# Mutating a nanobody against glutaredoxin

Target, glutaredoxin: MADIMLYTLSTCGHCKRTKALLKECDVEYKSTDVDLLEGEEREETIAEVKKCNPRLSFPTLVIGDTVIVGFKENEIREALGK

Starting nanobody (VHH): QVQLVESGGALVQPGGSLRLSCAASGFTFRNYIMRWYRQAPGKEREWVAAIEPGTGYTTYEDSVKGRFTISRDDARNTVYLQMNSLKPEDTAVYYCAANEITILDDEYIFNPESHWGQGTQVTVSS

Predicted complex (target, then binder):
Amino acid sequence: MADIMLYTLSTCGHCKRTKALLKECDVEYKSTDVDLLEGEEREETIAEVKKCNPRLSFPTLVIGDTVIVGFKENEIREALGK
Amino acid sequence: QVQLVESGGALVQPGGSLRLSCAASGFTFRNYIMRWYRQAPGKEREWVAAIEPGTGYTTYEDSVKGRFTISRDDARNTVYLQMNSLKPEDTAVYYCAANEITILDDEYIFNPESHWGQGTQVTVSS
Repeated sequence: MADIMLYTLSTCGHCKRTKALLKECDVEYKSTDVDLLEGEEREETIAEVKKCNPRLSFPTLVIGDTVIVGFKENEIREALGK
Repeated sequence: QVQLVESGGALVQPGGSLRLSCAASGFTFRNYIMRWYRQAPGKEREWVAAIEPGTGYTTYEDSVKGRFTISRDDARNTVYLQMNSLKPEDTAVYYCAANEITILDDEYIFNPESHWGQGTQVTVSS
């Protein structure tokens, strides 16, 4: 199974729609609200996101080696096989 | 220059209510996620509530959900925190914070530079 990581903002509507789609697809995933982080954890997490998405935009969804930026329902379903 | 100034902190009895205000200047308020944090003596600062620009979607830390309400008035560049049913555990310095975002069709671009106010003291004691 591919590891799934979702980077979000706490109040982002596109992020909410992405979470709803992942729940609909019944997949296990990790997520974090980057805007709520502080200190070293925030800096490290921002650096992680920038490695795969230099614009620092959300949602940023990582499925194995695939990175999907933004709420893109068809791309997300394809990456998940759903 | 972005400036945030909190006000409204006071001493109140348990079960009481307060409304905090955070006045913002030096930026286009409607492009910012606004947040409230709090820091009790000897503890790390913790997030309390957030409100996005545009839709006004809100989110809350679990311990304040149902008791606190965040709201914004973009015309006055002000965000509020209505605090009801206050408990001694709510005693803290309350800070507002702001981060700029750009809302696009399917993504939000986040500016990681956070702006903070100086804080306002809320004390809940009988």

The site is built mostly from target loops: L9 through C12, R55 through P59, and G70 through K72. The target's H14, K16, D35, L36, E38 and R42 also take part. The nanobody's CDR3 makes most of the contacts, CDR2 lies against target S10, T11 and K16, and framework residues meet target L36 and E38. Numbering is sequential along each chain and follows no antibody scheme.

Every complex here is a computed model, and every outcome is a prediction rather than a measurement. Each trial mutates the nanobody and is compared with the baseline, the best design so far. Mutations carry forward only where stated.

## Trial 1: R35N/L104I

R35 in CDR1 hydrogen bonds to the backbone of target D35 but sits near the target's positive R42. L104 in CDR3 bonds through its backbone to target H14. Predicted binding is reduced.

N35 has no stable contact, and I104 only grazes target R55. Losing the hydrogen bonds may matter, but the two mutations cannot be judged separately.

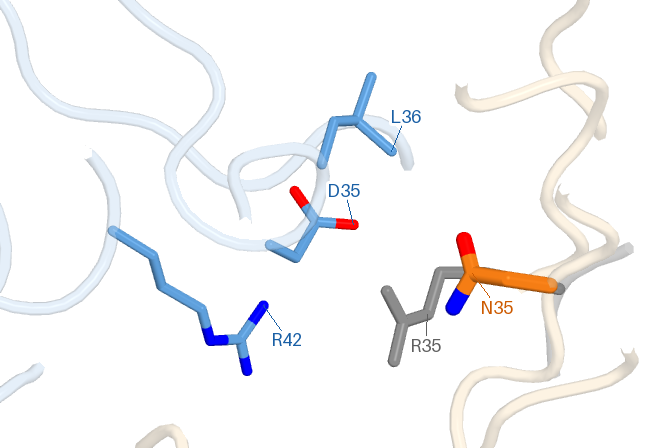
R35N, with the old side chain in gray, the new one in orange, and target D35, L36 and R42 in blue. Each close-up shows one of several predicted models, with close polar atoms joined by dashes; the text goes by what most predictions agree on, which may be fewer bonds.

## Trial 2: T59Y/L104Y

T59 in CDR2 rests against target S10, while L104 has its backbone bond to target H14. Computed binding goes down.

Y59 lies against target T11, and Y104 keeps the backbone bond. Elsewhere, binder R35 switches to a salt bridge with target D35, and binder Y37 leaves target E38. One or both bulky rings may be shifting the fit.

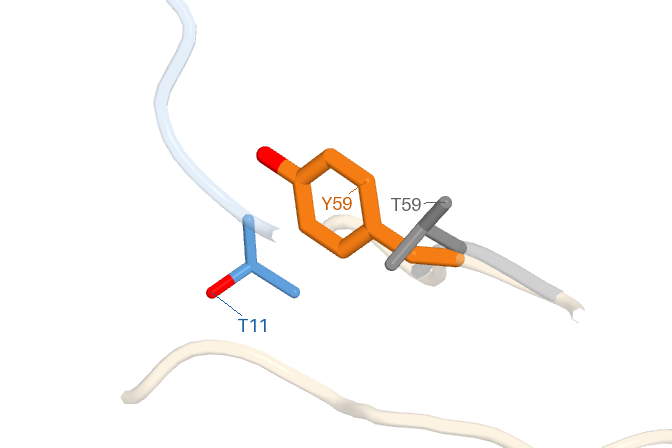
T59Y beside target T11, with the old binder laid onto the new pose.

## Trial 3: E107L

E107 in CDR3 forms a salt bridge with target R55 and a hydrogen bond with target S57. With leucine here, the modelled interface deteriorates.

L107 still touches S57, but a hydrocarbon side chain can make neither polar interaction, which probably explains the loss.

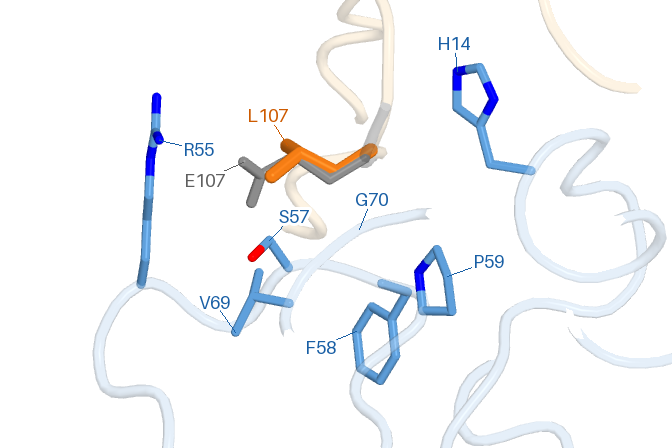
E107L among target R55, S57 and V69.

## Trial 4: R35L/E52S

R35 bonds to the target D35 backbone close to target R42, and E52 in CDR2 contacts target T11. This pair is expected to enhance affinity, and it enters the baseline.

L35 only brushes target D35 and L36, while S52 stays against T11. Relief of repulsion with R42 is plausible, although trial 1 also removes that charge without a net gain. Leucine itself, or the smaller, neutral serine, could be responsible.

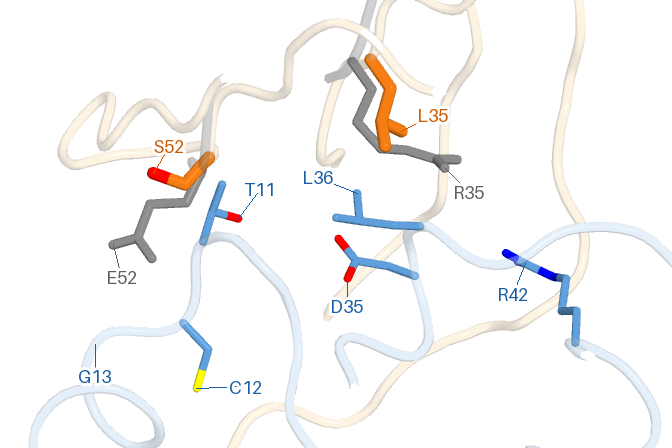
R35L/E52S with target T11, D35, L36 and R42.

## Trial 5: Y57T

The ring of Y57 in CDR2 lies against target T11 and K16. Predicted binding is essentially unchanged, so the baseline keeps tyrosine.

T57 retains the T11 contact but no longer reaches K16, which suggests that the K16 contact contributes little.

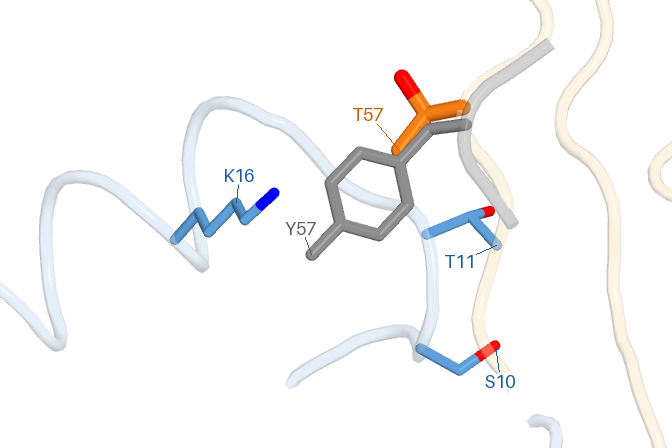
Y57T near target S10, T11 and K16.

## Trial 6: S114R

S114, late in CDR3, hydrogen bonds to target R42. Computed binding stays about level.

R114 bonds to the target D35 backbone instead, while binder Y37 loses its own bond to that backbone. This looks like an exchange of interactions with no net benefit.

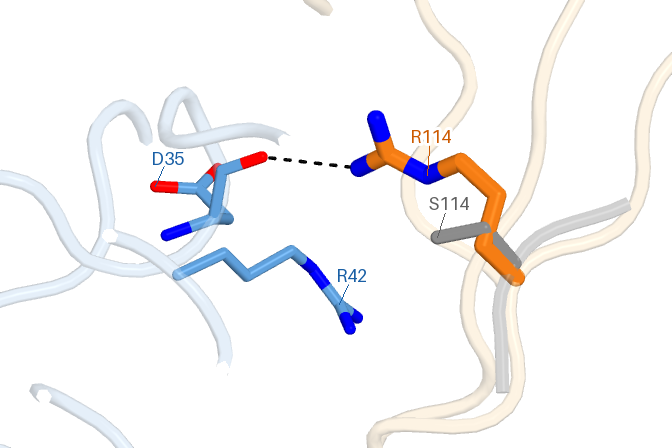
S114R with target D35 and R42.

## Trial 7: F110N

F110 in CDR3 nestles among target L9, D35, R42, L56 and F58, and its backbone pairs with that of L56. Predicted binding is sharply reduced.

The model gives no reliable pose, so the new contacts cannot be read. A small polar amide presumably cannot replace a ring that fills a partly hydrophobic pocket.

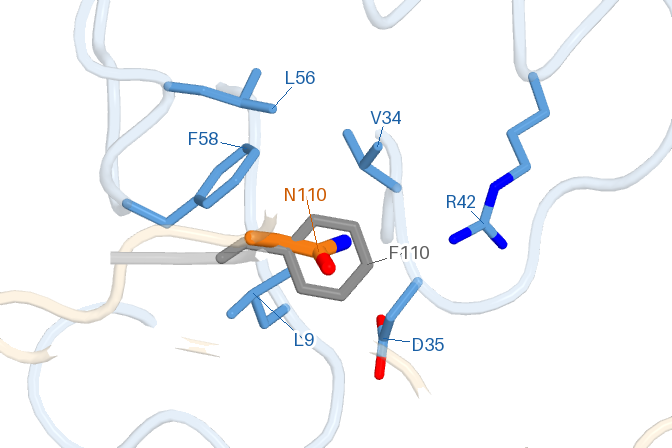
F110N at the site formed by target L9, D35, R42, L56 and F58.

## Trial 8: E107F

A ring replaces the glutamate that bonds to target R55 and S57. The mutation is expected to reduce affinity.

F107 touches target R55, S57 and V69 without polar bonds, and binder D106 loses its packing against target G70 and F71. Together with E107L, this suggests that hydrophobic contact is a poor substitute for the carboxylate.

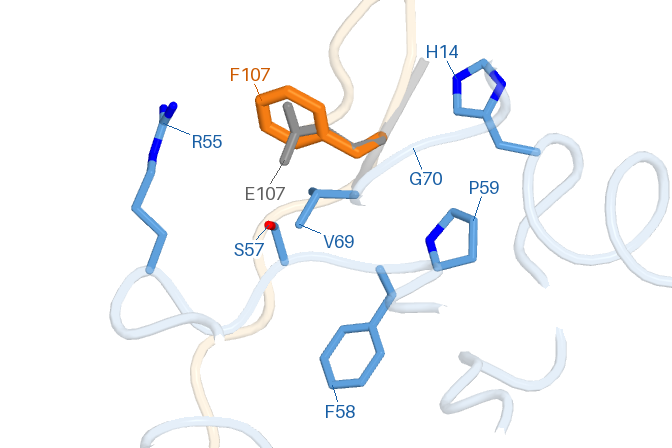
E107F surrounded by target R55, S57, V69 and G70.

## Trial 9: S52K

S52 sits against target T11. With lysine in its place, computed binding goes down.

K52 touches the same residue, so the contacts do not explain the result. Its length or charge may be unwelcome here.

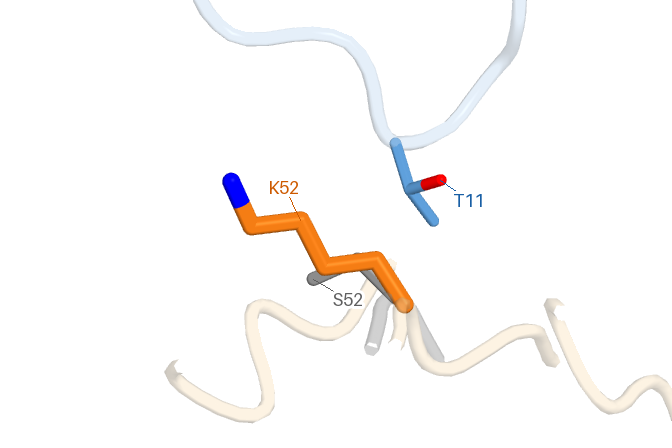
S52K next to target T11.

## Trial 10: T59Q

T59, which contacts target S10, becomes a longer polar residue. The modelled interface improves, and Q59 joins the baseline.

Glutamine makes only glancing contact with target S10, T11 and D33. A flexible amide may suit this polar patch, but no distinct new bond accounts for the gain.

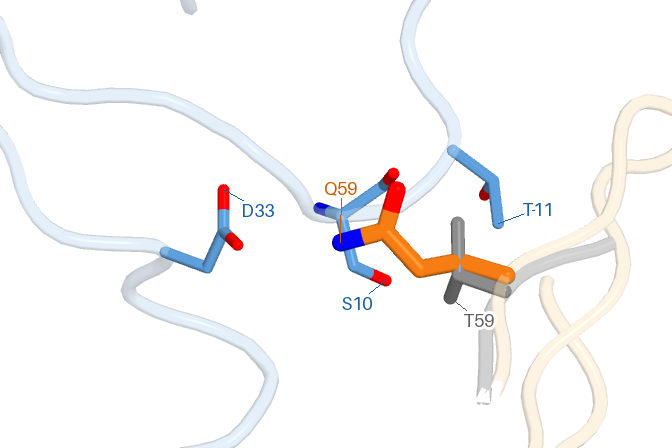
T59Q near target S10, T11 and D33.

## Trial 11: D106G/Y108H

In CDR3, D106 lies against target G70 and F71, and Y108 against target L9, C12 and H14. Their backbones pair with target F71 and F58, respectively. Predicted binding is reduced.

G106 makes only faint contacts, and H108 keeps just C12 and the F58 bond. Binder L104 and D105 also lose their bonds to H14. The smaller ring may support the loop less well, perhaps compounded by glycine's flexibility.

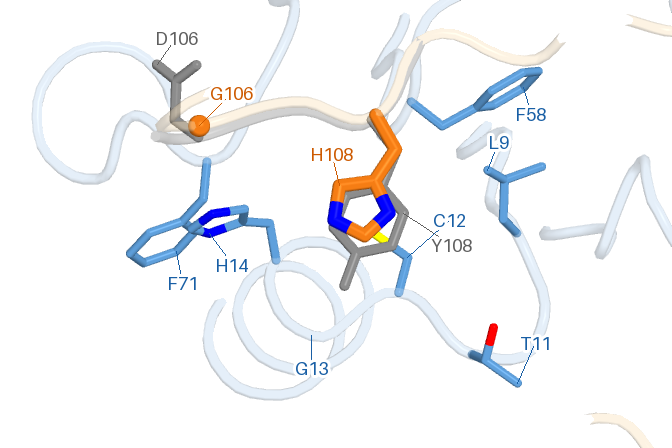
D106G/Y108H with target L9, C12, H14, F58 and F71.

## Trial 12: D106N

D106, beside target G70 and F71, loses its charge but keeps its shape. The modelled interface is about as good as before.

N106 preserves the backbone bond and packing with F71, so the negative charge appears dispensable.

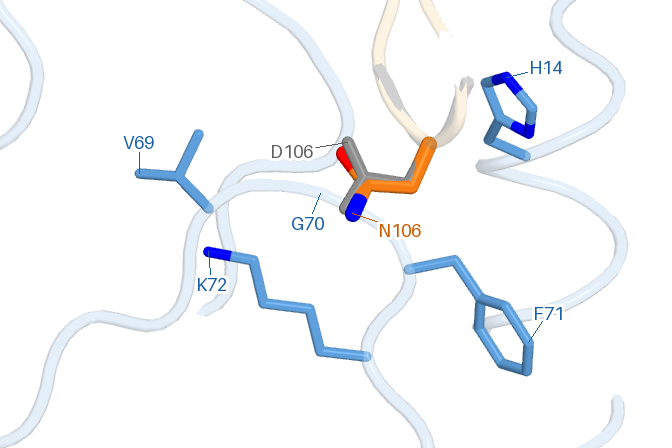
D106N alongside target G70, F71 and K72.

## Trial 13: N99Q/D105E

Two CDR3 side chains each grow by a methylene. N99 grazes target R42, and D105 bonds through its backbone to target H14. Computed binding goes down.

Q99 gains hydrogen bonds to R42 and the target D35 backbone, and E105 keeps the H14 bond. However, binder Y37 loses its bond to D35, and binder D106 leaves target G70. The new bonds may come at the expense of existing contacts.

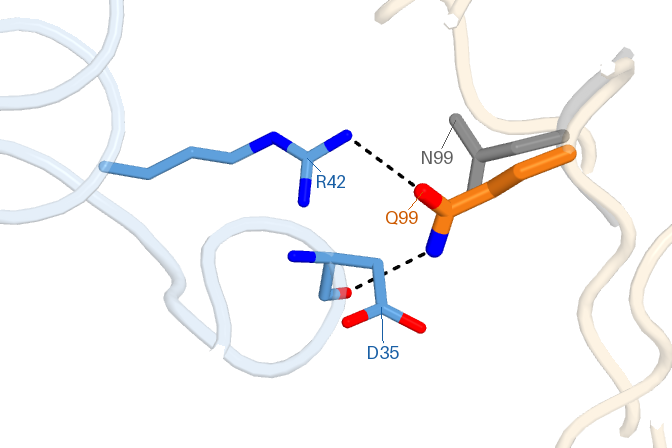
N99Q with target D35 and R42.

## Trial 14: A50Y/Y57T

In CDR2, A50 lightly touches target S10 and T11, while Y57 now covers target T11, C12 and K16. The modelled interface deteriorates markedly.

Y50 presses against S10 and T11 and bonds to the S10 backbone, but T57 has no lasting contact, and binder F110 loses its packing against target L56. Y57T alone is neutral on an earlier baseline, so crowding by Y50, or the combination, is the likelier cause.

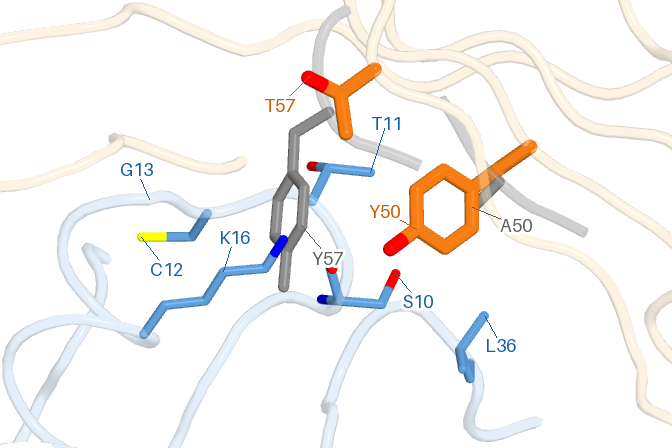
A50Y/Y57T against target S10, T11, C12 and K16.

## Trial 15: I33Q

I33 in CDR1 only skims target L9, T11 and D35. Predicted binding is improved, and Q33 is carried forward.

Glutamine hydrogen bonds to both T11 and D35, apparently giving these polar groups a partner that isoleucine cannot provide. Binder I101 also gains contact with target L9, and the D106 backbone bonds to target H14.

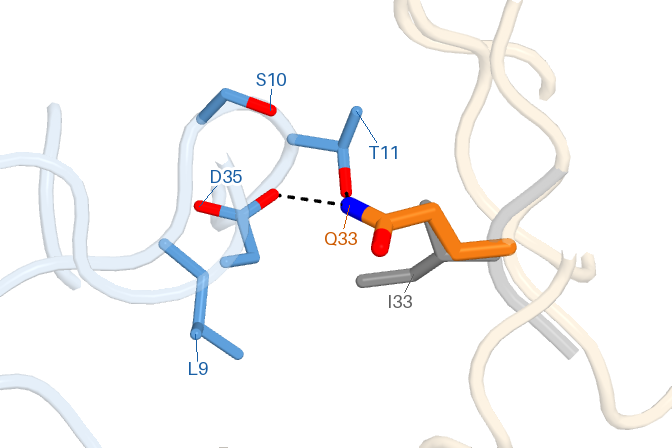
I33Q among target L9, S10, T11 and D35.

## Trial 16: Q59T/D106G

Q59 now rests on target S10, and D106 makes backbone bonds to target H14 and F71. Computed binding hardly moves, and the baseline stands.

T59 keeps S10. G106 keeps the H14 bond but loses F71, and binder L104 and D105 release H14. Glycine's apparent tolerance here points toward Y108H as the problem in trial 11, though neither trial isolates it.

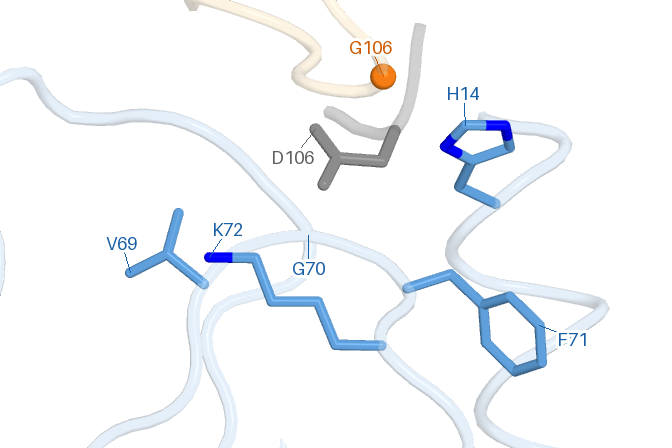
D106G near target H14, G70 and F71.

## Trial 17: Q33N/F110Y

Q33 bridges target T11 and D35, and F110 occupies the pocket lined by target L9, L56 and F58. The pair is expected to reduce affinity substantially.

N33 keeps both hydrogen bonds, and Y110 keeps the pocket contacts while adding a bond to target R42. Packing is lost between position 33 and D35, and between binder I101 and L9, which hardly explains so large a drop. Burying the hydroxyl could be costly, but the shorter amide may also contribute.

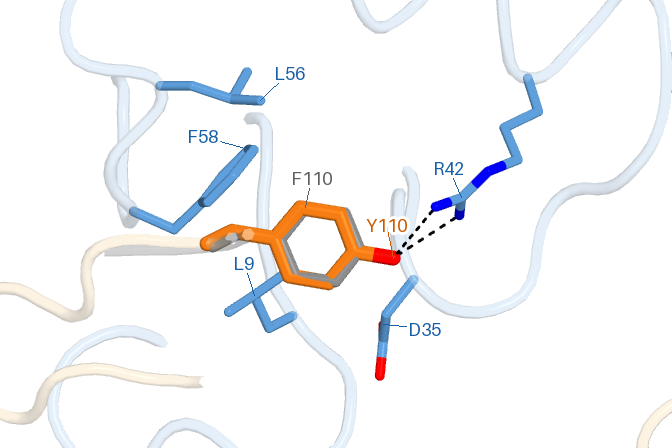
F110Y with target L9, D35, R42, L56 and F58.

## Trial 18: Q59T/L104T

Q59 contacts target S10, and the L104 backbone bonds to target H14. Predicted binding is about the same, so neither mutation is kept.

T59 still meets S10, while T104 only brushes H14. That backbone bond seems expendable, and the earlier advantage of Q59 may depend on its surroundings.

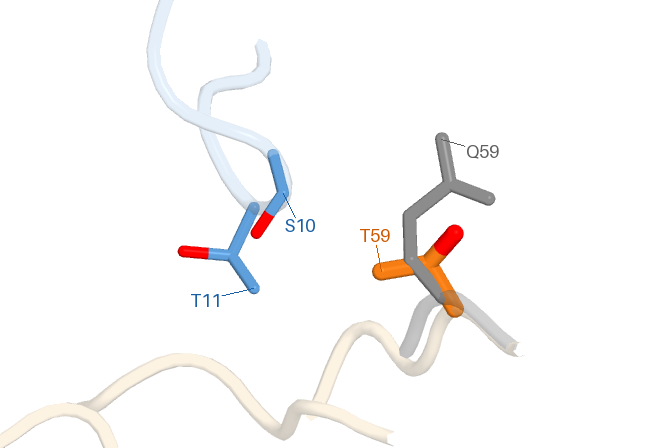
Q59T beside target S10 and T11.

## The final design and what the target wants

The best design carries I33Q/R35L/E52S/T59Q. Its predicted binding is greatly improved over the start, and its interface is modelled with confidence.

Final nanobody: QVQLVESGGALVQPGGSLRLSCAASGFTFRNYQMLWYRQAPGKEREWVAAISPGTGYTQYEDSVKGRFTISRDDARNTVYLQMNSLKPEDTAVYYCAANEITILDDEYIFNPESHWGQGTQVTVSS

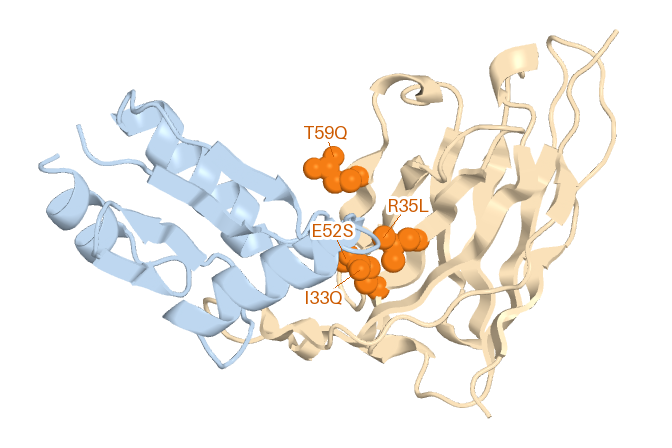
The whole final complex, with the target in pale blue, the binder in pale orange, and side chains that differ from the start as orange spheres.

The predictions favor a binder anchored by CDR3. They call for phenylalanine at 110, in the pocket around target L9, L56 and F58, and glutamate at 107, facing target R55 and S57. Tyrosine at 108, over target C12 and H14, also seems preferred, though that evidence comes from a double mutation.

Around this core, the models favor glutamine at 33 to bridge target T11 and D35, and leucine at 35 paired with a small, neutral serine at 52. Glutamine at 59 helps in one setting, but its advantage is less certain. Positions 57, 106 and 114 tolerate some change.

The predictions argue against hydrophobic residues at 107, a small polar residue at 110 and lysine at 52. They also disfavor A50Y/Y57T, N99Q/D105E and Q33N/F110Y. Each of those pairs adds hydrogen bonding yet lowers computed binding, so a new bond needs to be weighed against what it disturbs in the rest of the interface.